How does an antibody grip a greasy patch that is ringed with charges of both signs? That is the problem posed by the HTH CENPB-type domain of human Tigger transposable element-derived protein 7. Its helices display aromatic and sulfur-containing side chains between aspartates and arginines, with a polar loop alongside.

Target: KRKRTTGAKYGDVDDAVYMWYQQKRSAGVPVRGVELQAAAERFARCFGRTDFKASTGWLFRFRNRHAIGNRK

Starting antibody Fv: VH: EVQLVQSGAEVKKPGASVKVSCKASGYTFTDISIHWVRQAPGQGLEWIGGILPEVSYTKYRQKFQGRVTMTADTSTSTVYMELSSLRSEDTAVYYCARDDVDDDGDHYTHSLGVWGQGTLVTVSS VL: DVQVTQSPSSLSASVGDRVTITCRSSQSILYSNGKYYVSWYLHKPGKAPQLLIYEASSRASGVPDRFSGSGSGTDFTLTISSLQPEDFATYYCMQFDDRLYTFGQGTKVEIK

Structure prediction before any mutation:
């Protein structure tokens, strides 16, 4: 009960970033990893997730959760 | 100047729906959440829910889940709150309010610093 | 869900009195940045609510020095050091937690 799992605790950040990503892709705008990390940090601030960090590990897991390829 | 301007008073019958608008100006609309708070006669303030307009991401108080829908139109900088299946106890003044941010726009205070003028919704048979 | 209780529910006071209103949260919610997201509002009939205090103790822009907030853990206080005629109103505390905004039931400050 000590909300330690990143996915469960930060589901709102994950959802918002994926929604934002889908909007960019629908508009034909390419999205780089650093832009995903920056969006995640911004949504975390908006949602009050003060202990969230959009690390490269987070980015890797985010892409896996949403089946997002990172090869050009 | 940051402003929130709401649509006018509504009179509705039980079972109907109402849609109240809140037009924002004077700041970057997409980056800051908008919340809806109501006050029924003789009652205190009650938070209903909020929306982050950029992605239309919402959170609602459990008691309103299933009856309330919040949407945002970024082209007009307007958020809407629709409350369905109205009852007499939904008679209230409905306010929109904006979360506050510091001067840099990076630090959210999670407090409601800017308020609309309020919209009276009367539900009567 | 967090429950927020104010006391007293109402009080009568004279201009110049010191007024203290308390707000108790069912849970102590200290964020990792060291902040309590507790805020205080003034509400008069026919007007929109007005933010007075945010982050437990910070005064909002334009709010007179006579208003101060304090507290930690589960207990928070709004103090009006010398009540003015324009301060007769209903006061609410609010706590932010997990994207939920929870108001106390309000404290009505009436003229004696």
């Amino acid at each position: 009960k000590r909300k330690r799992t990143t996915g469960a605790k930060y589901g709102d950040v994950d959802d918002a970033v994926y929604m934002w990503y889908q909007q960019k892709r629908s508009a034909g705008v390419p999205v780089r990893g650093v832009e995903l990390q920056a969006a995640a940090e911004r949504f975390a601030r908006c949602f009050g997730r003060t202990d969230f960090k959009a690390s490269t590990g987070w980015l890797f897991r985010f892409r896996n959760r949403h089946a997002i390829g990172n090869r050009k | 100047e940051v402003q929130l301007v709401q649509s006018g008073a509504e009179v509705k019958k039980p079972g109907a729906s109402v849609k109240v608008s809140c037009k924002a100006s004077g700041y970057t609309f997409t980056d800051i959440s908008i919340h809806w708070v109501r006050q029924a006669p003789g009652q205190g303030l009650e938070w209903i829910g909020g929306i982050l307009p950029e992605v239309s991401y919402t959170k609602y108080r459990q008691k309103f889940q299933g009856r309330v829908t919040m949407t945002a139109d970024t082209s007009t900088s307007t958020v809407y709150m629709e409350l369905s299946s109205l009852r007499s106890e939904d008679t209230a003044v409905y306010y929109c309010a904006r979360d506050d941010v510091d001067d840099d726009g990076d630090h959210y205070t999670h407090s409601l610093g800017v308020w609309g003028q309020g919209t009276l919704v009367t539900v009567s048979s | 869900d967090v429950q927020v209780t104010q006391s007293p529910s109402s009080l009568s006071a004279s201009v110049g009195d010191r007024v203290t209103i308390t707000c108790r949260s069912s849970q102590s919610i200290l964020y990792s940045n060291g902040k309590y997201y507790v805020s205080w509002y003034l509400h008069k009939p026919g007007k929109a609510p007005q933010l007075l205090i945010y982050e437990a103790s910070s005064r909002a822009s334009g709010v007179p020095d006579r208003f101060s907030g304090s507290g930690s853990g589960t207990d928070f206080t709004l103090t009006i050091s010398s009540l003015q005629p324009e301060d007769f109103a209903t006061y609410y505390c609010m706590q932010f937690d997990d994207r939920l905004y929870t108001f106390g039931q309000g404290t009505k400050v009436e003229i004696k």

Every structure and every verdict on binding here is a prediction from a modelled interface, not a measurement. Binder residues are marked HC (heavy chain) or LC (light chain), unmarked residues are the target's, and numbering is sequential along each chain.

At the start, HC L52, HC V55 and HC Y57 cover the patch around M19, F43 and F47. The third HC loop lies along R45, C46 and G48, while the LC reaches D12 and the loop around T50.

## Mutant 1

What happens if the HC takes D to F at position 31, V to Q at 55, Y to P at 108 and H to Y at 110?

Result: The modelled interaction gets far weaker, and the start remains the working design. No reliable pose emerges. Polar glutamine may suit A16, M19, W20 and F43 poorly, and proline may bend the loop beside R45 and C46, but no substitution can be blamed alone.

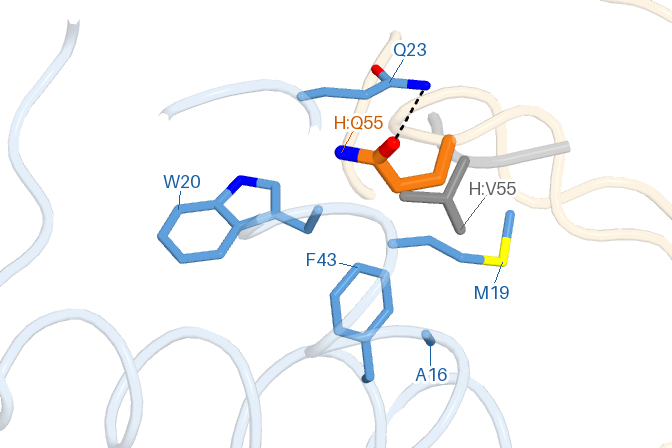
HC V to Q at position 55 near M19, W20 and F43, with the old side chain gray, the new one orange and target residues blue. Dashes in these pictures mark polar contacts in a single prediction; the text goes by what most predictions agree on, which may be fewer bonds.

## Mutant 2

How does a different ring fare, with Y to H at LC position 31?

Result: This is expected to reduce affinity and is dropped. Either ring rests on T50, so the local contact explains little. Elsewhere, HC K59 gains a salt bridge to D12, but HC V55 leaves F43 and HC Y57 loses its hydrogen bond to D15.

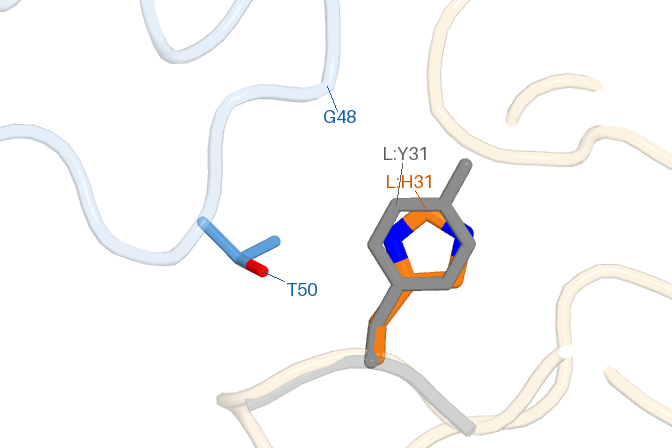
LC Y to H at position 31, beside G48 and T50.

## Mutant 3

What about HC Y to E at position 57 and H to F at 110, with LC I to V at 29 and R to G at 99?

Result: Predicted binding is about the same, so the working design stands. HC F110 adds C46 and F47 to the histidine's contact with G48. However, HC E57 brings negative charge near D15, and LC G99 gives up F47 and a salt bridge to D12. Gains and losses may cancel. LC position 29 stays off the interface.

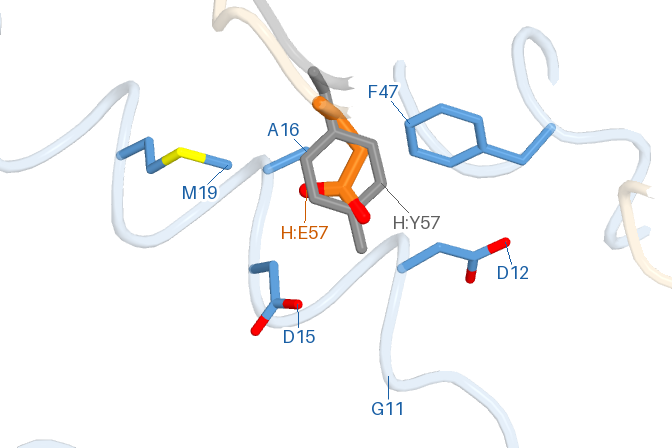
HC Y to E at position 57, among D12, D15, M19 and F47.

## Mutant 4

What does removing a charge do, with E to L at HC position 54?

Result: It is predicted to diminish binding greatly and is not kept. Leucine touches R42 and F43 but cannot reproduce the glutamate's salt bridge to R42. The pose shifts, parting HC V55 from M19 and HC Y108 from R45. Although HC D31 now pairs with R42 and R45, the original bridge seems to position the antibody better.

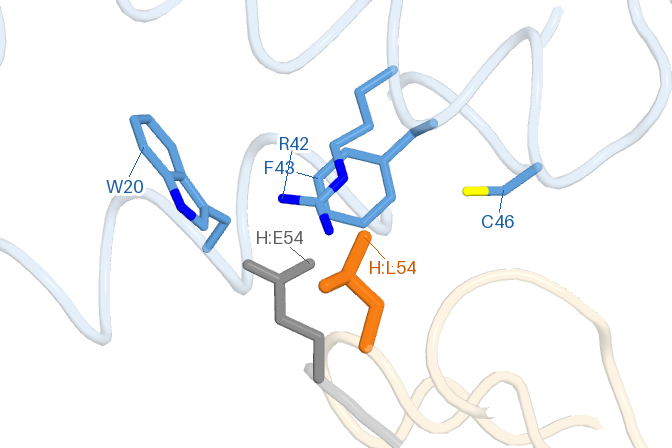
HC E to L at position 54, with W20, R42 and F43.

## Mutant 5

And if the only substitution is H to A at HC position 110?

Result: Expected affinity falls sharply, leaving the working design as it is. Histidine lies against G48, where the lack of a side chain exposes the backbone. Alanine may be too short to reach it, though the pose is too uncertain to tell.

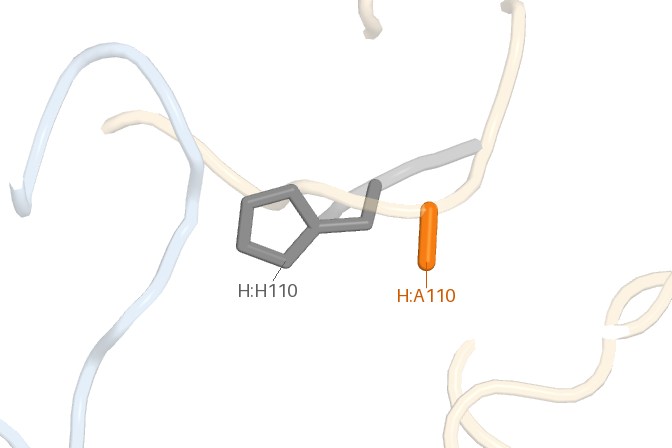
HC H to A at position 110, with the old binder laid onto the new pose and no target residue near enough to draw.

## Mutant 6

What comes of HC D to T at position 106 and H to F at 110, plus LC R to G at 99?

Result: The combination is predicted to boost binding and becomes the working design. HC F110 again spreads across C46, F47 and G48. HC T106 surrenders the salt bridge and backbone hydrogen bond to R45, and LC G99 lets go of D12 and F47. The broader nonpolar contact plausibly outweighs these losses, although it is not tested alone.

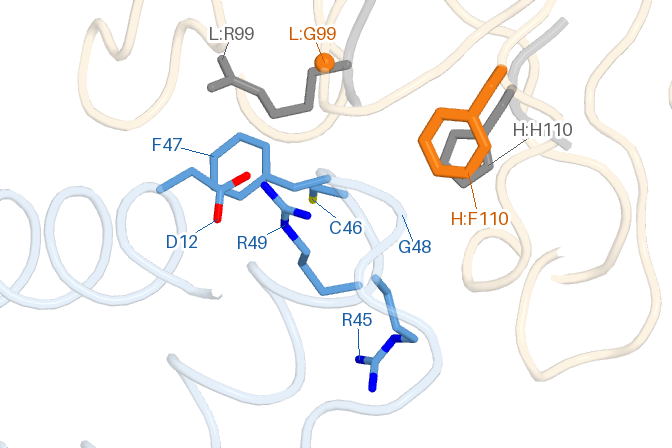
HC H to F at position 110 and LC R to G at 99, with D12, C46, F47 and G48.

## Mutant 7

Where do HC L to M at position 52 and Y to N at 57, with LC Q to D at 27, take us?

Result: The modelled interaction becomes much weaker, and the mutant is discarded. HC L52 and HC Y57 both lean on F47 beforehand, while LC Q27 has no lasting contact. Changing both HC residues together may loosen the cover over the patch, but there is no dependable pose to check.

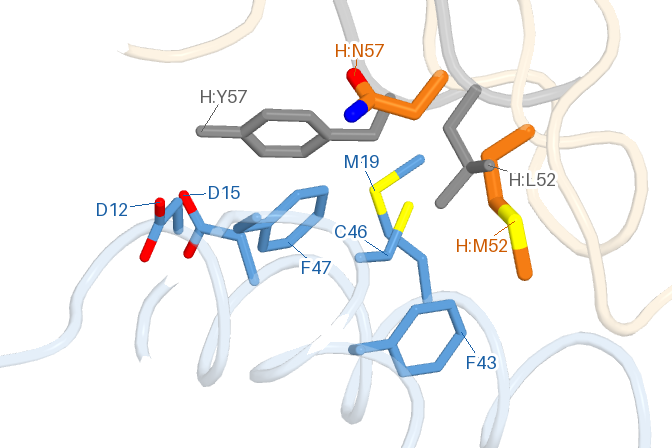
HC Y to N at position 57 and L to M at 52, around M19, F43 and F47.

## Mutant 8

How about HC L to I at position 52 and Y to V at 57, with LC D to W at 97?

Result: These are expected to reduce affinity severely, and none is retained. The complex cannot be placed with confidence. Both new HC residues are nonpolar but branch close to the backbone, so shape may matter over F43 and F47. The bulky LC tryptophan could also interfere, even though the aspartate it replaces sits off the target.

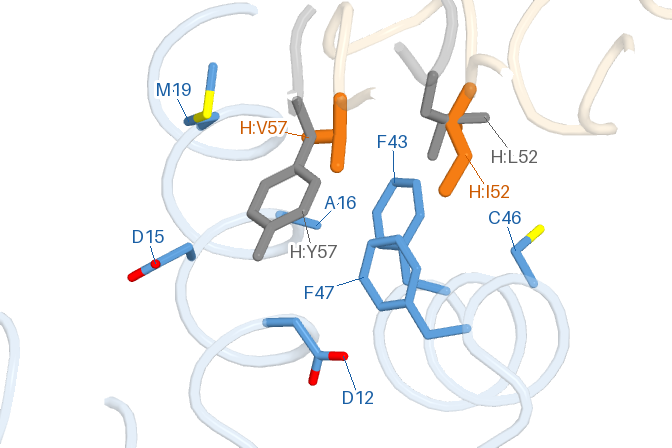
HC Y to V at position 57 and L to I at 52, near M19, F43 and F47.

## Mutant 9

What follows from HC D to Y at position 31, I to V at 32 and Y to E at 57, with LC D to Y at 97?

Result: Predicted binding diminishes, so the working design holds. HC E57 finds salt bridges to K1 and R4, but leaves M19 and sits near the like-charged D15. HC K59 also approaches R49, so repulsion may contribute. HC Y31 only grazes R42 and C46, and the other substituted residues make no stable contact.

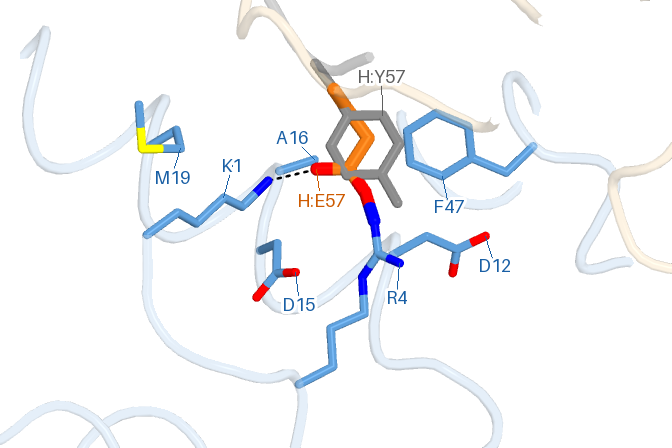
HC Y to E at position 57, with K1, R4, D15 and M19.

## Mutant 10

What does a smaller side chain do, with Y to S at LC position 31?

Result: This substitution is expected to enhance affinity and joins the working design. The tyrosine by now only brushes G48 and T50, whereas serine hydrogen-bonds to T50. Neighbouring LC S32 trades a backbone hydrogen bond to T50 for contact with D51. A hydroxyl on a short stem appears to fit this polar loop better than a ring.

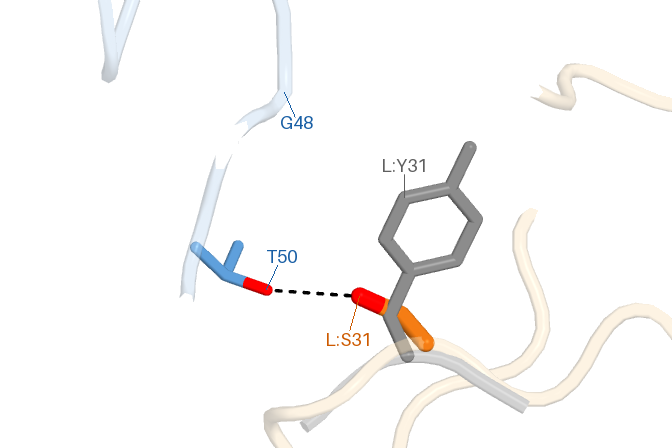
LC Y to S at position 31, beside G48 and T50.

## Mutant 11

What if the HC takes E to N at position 54, T to Y at 106 and F to Y at 110?

Result: The modelled interaction gets weaker, and the set is left behind. HC Y106 settles against R45, but HC N54 loses F43 and the R42 salt bridge, keeping its backbone bond to Q23. HC Y110 hydrogen-bonds to the R45 backbone while leaving C46 and F47. Either loss could be responsible.

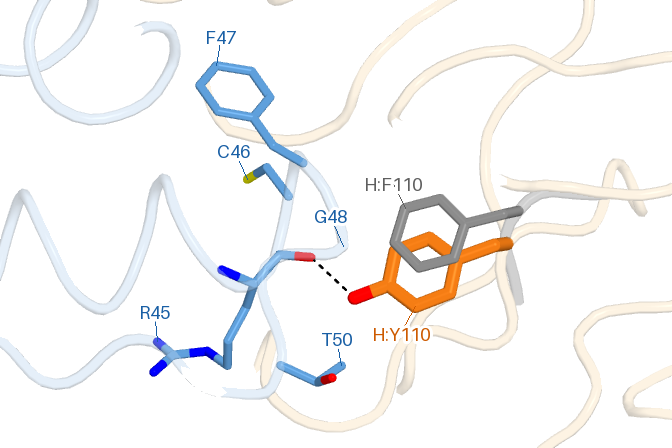
HC F to Y at position 110, with R45, C46, F47 and G48.

## Mutant 12

What is the effect of Y to G at HC position 108?

Result: It is predicted to diminish binding, so tyrosine stays. The ring lies against R45 and C46, and glycine holds neither. That lost surface is the likely cost, perhaps along with a floppier loop.

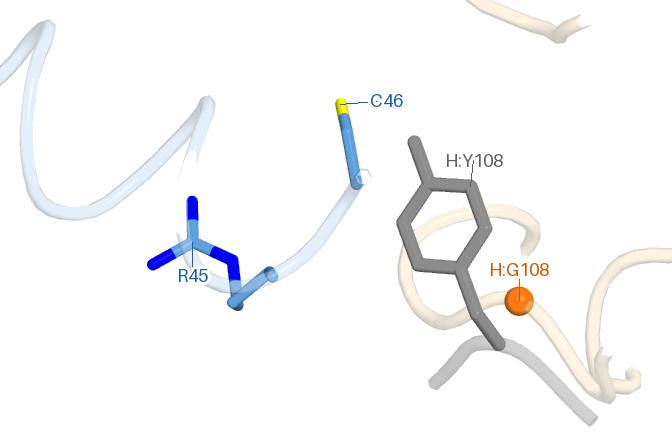
HC Y to G at position 108, next to R45 and C46.

## Mutant 13

How do HC Y to F at position 108 and F to R at 110 fare alongside LC S to Y at 31?

Result: A large drop in expected affinity rules this mutant out. HC F108 preserves the contacts with R45 and C46, making it the least likely cause. HC R110 bonds to the C46 backbone but abandons the nonpolar contact with C46 and F47. LC Y31 forfeits the serine's hydrogen bond to T50.

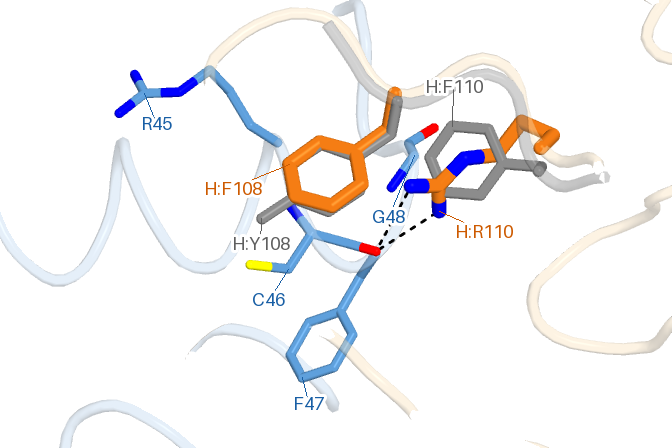
HC F to R at position 110 and Y to F at 108, along R45, C46, F47 and G48.

## Mutant 14

What about HC I to V at position 32, Y to N at 57 and T to Y at 106, with LC G to R at 99?

Result: The modelled interaction gets slightly stronger, and all four enter the working design. LC R99 restores the D12 salt bridge and touches F47 and R49, while HC Y106 lies on R45. These gains may offset the retreat of HC N57, which keeps F47 but leaves D12, D15 and M19. HC V32 has no lasting contact. Asparagine at HC position 57, also present in mutant 7, is thus tolerated in this setting.

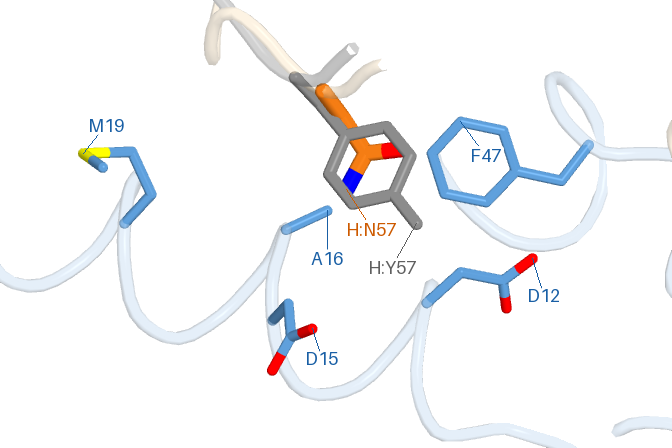
HC Y to N at position 57, with D12, D15, M19 and F47.

## Mutant 15

What happens with HC Y to D at position 106 and H to R at 107, plus LC D to S at 98?

Result: Expected affinity is essentially unchanged, and the working design stays. HC D106 replaces the ring's contact with a salt bridge to R45, while LC S98 loses the bridge to R49, possibly an even trade. HC position 107 remains clear of the target.

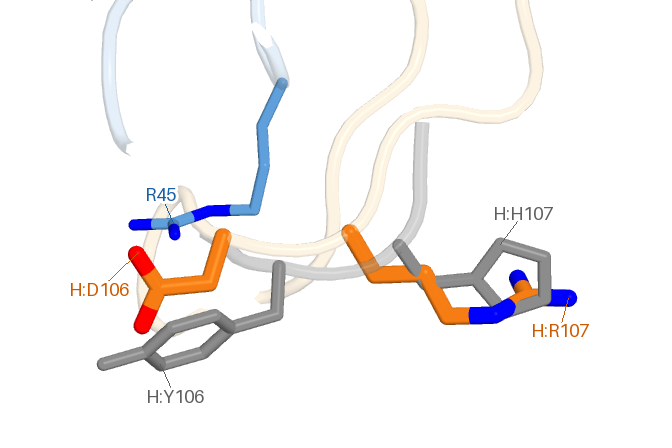
HC Y to D at position 106 and H to R at 107, shown with R45.

## What does this target want?

Mutant 14 is the best design overall, with predicted binding far stronger than at the start. It differs by HC V32, HC N57, HC Y106, HC F110 and LC S31.

Final design: VH: EVQLVQSGAEVKKPGASVKVSCKASGYTFTDVSIHWVRQAPGQGLEWIGGILPEVSNTKYRQKFQGRVTMTADTSTSTVYMELSSLRSEDTAVYYCARDDVDDDGYHYTFSLGVWGQGTLVTVSS VL: DVQVTQSPSSLSASVGDRVTITCRSSQSILSSNGKYYVSWYLHKPGKAPQLLIYEASSRASGVPDRFSGSGSGTDFTLTISSLQPEDFATYYCMQFDDRLYTFGQGTKVEIK

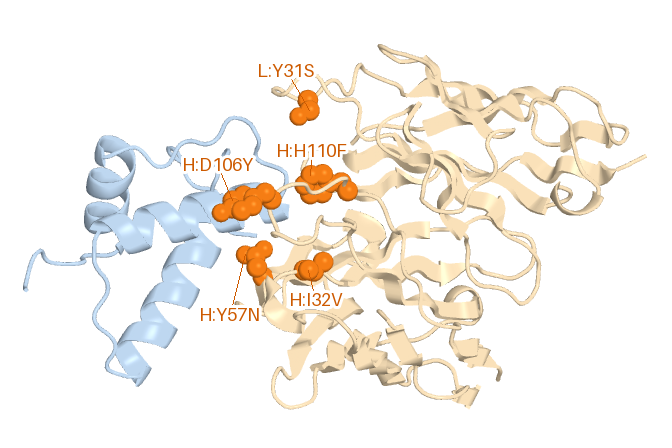
The final complex, with the target pale blue, the binder pale orange and side chains that differ from the start as orange spheres.

The predictions favor a nonpolar centre: HC L52 and HC V55 over the helical patch, an aromatic ring at HC position 108 against R45 and C46, and phenylalanine at HC position 110 across C46, F47 and G48. At the rim, they favor HC E54 paired with R42 and a small hydrogen-bonding serine at LC position 31 beside T50. LC D98 and LC R99 add salt bridges to R49 and D12, though designs can fare well without one or the other, and HC position 106 accepts varied side chains.

The predictions argue against removing the charge at HC position 54 or stripping HC positions 108 and 110 of their rings. On the less certain evidence of combined substitutions, they also discourage tyrosine or arginine at HC position 110, an acid beside D15, and changing HC positions 52 and 57 together.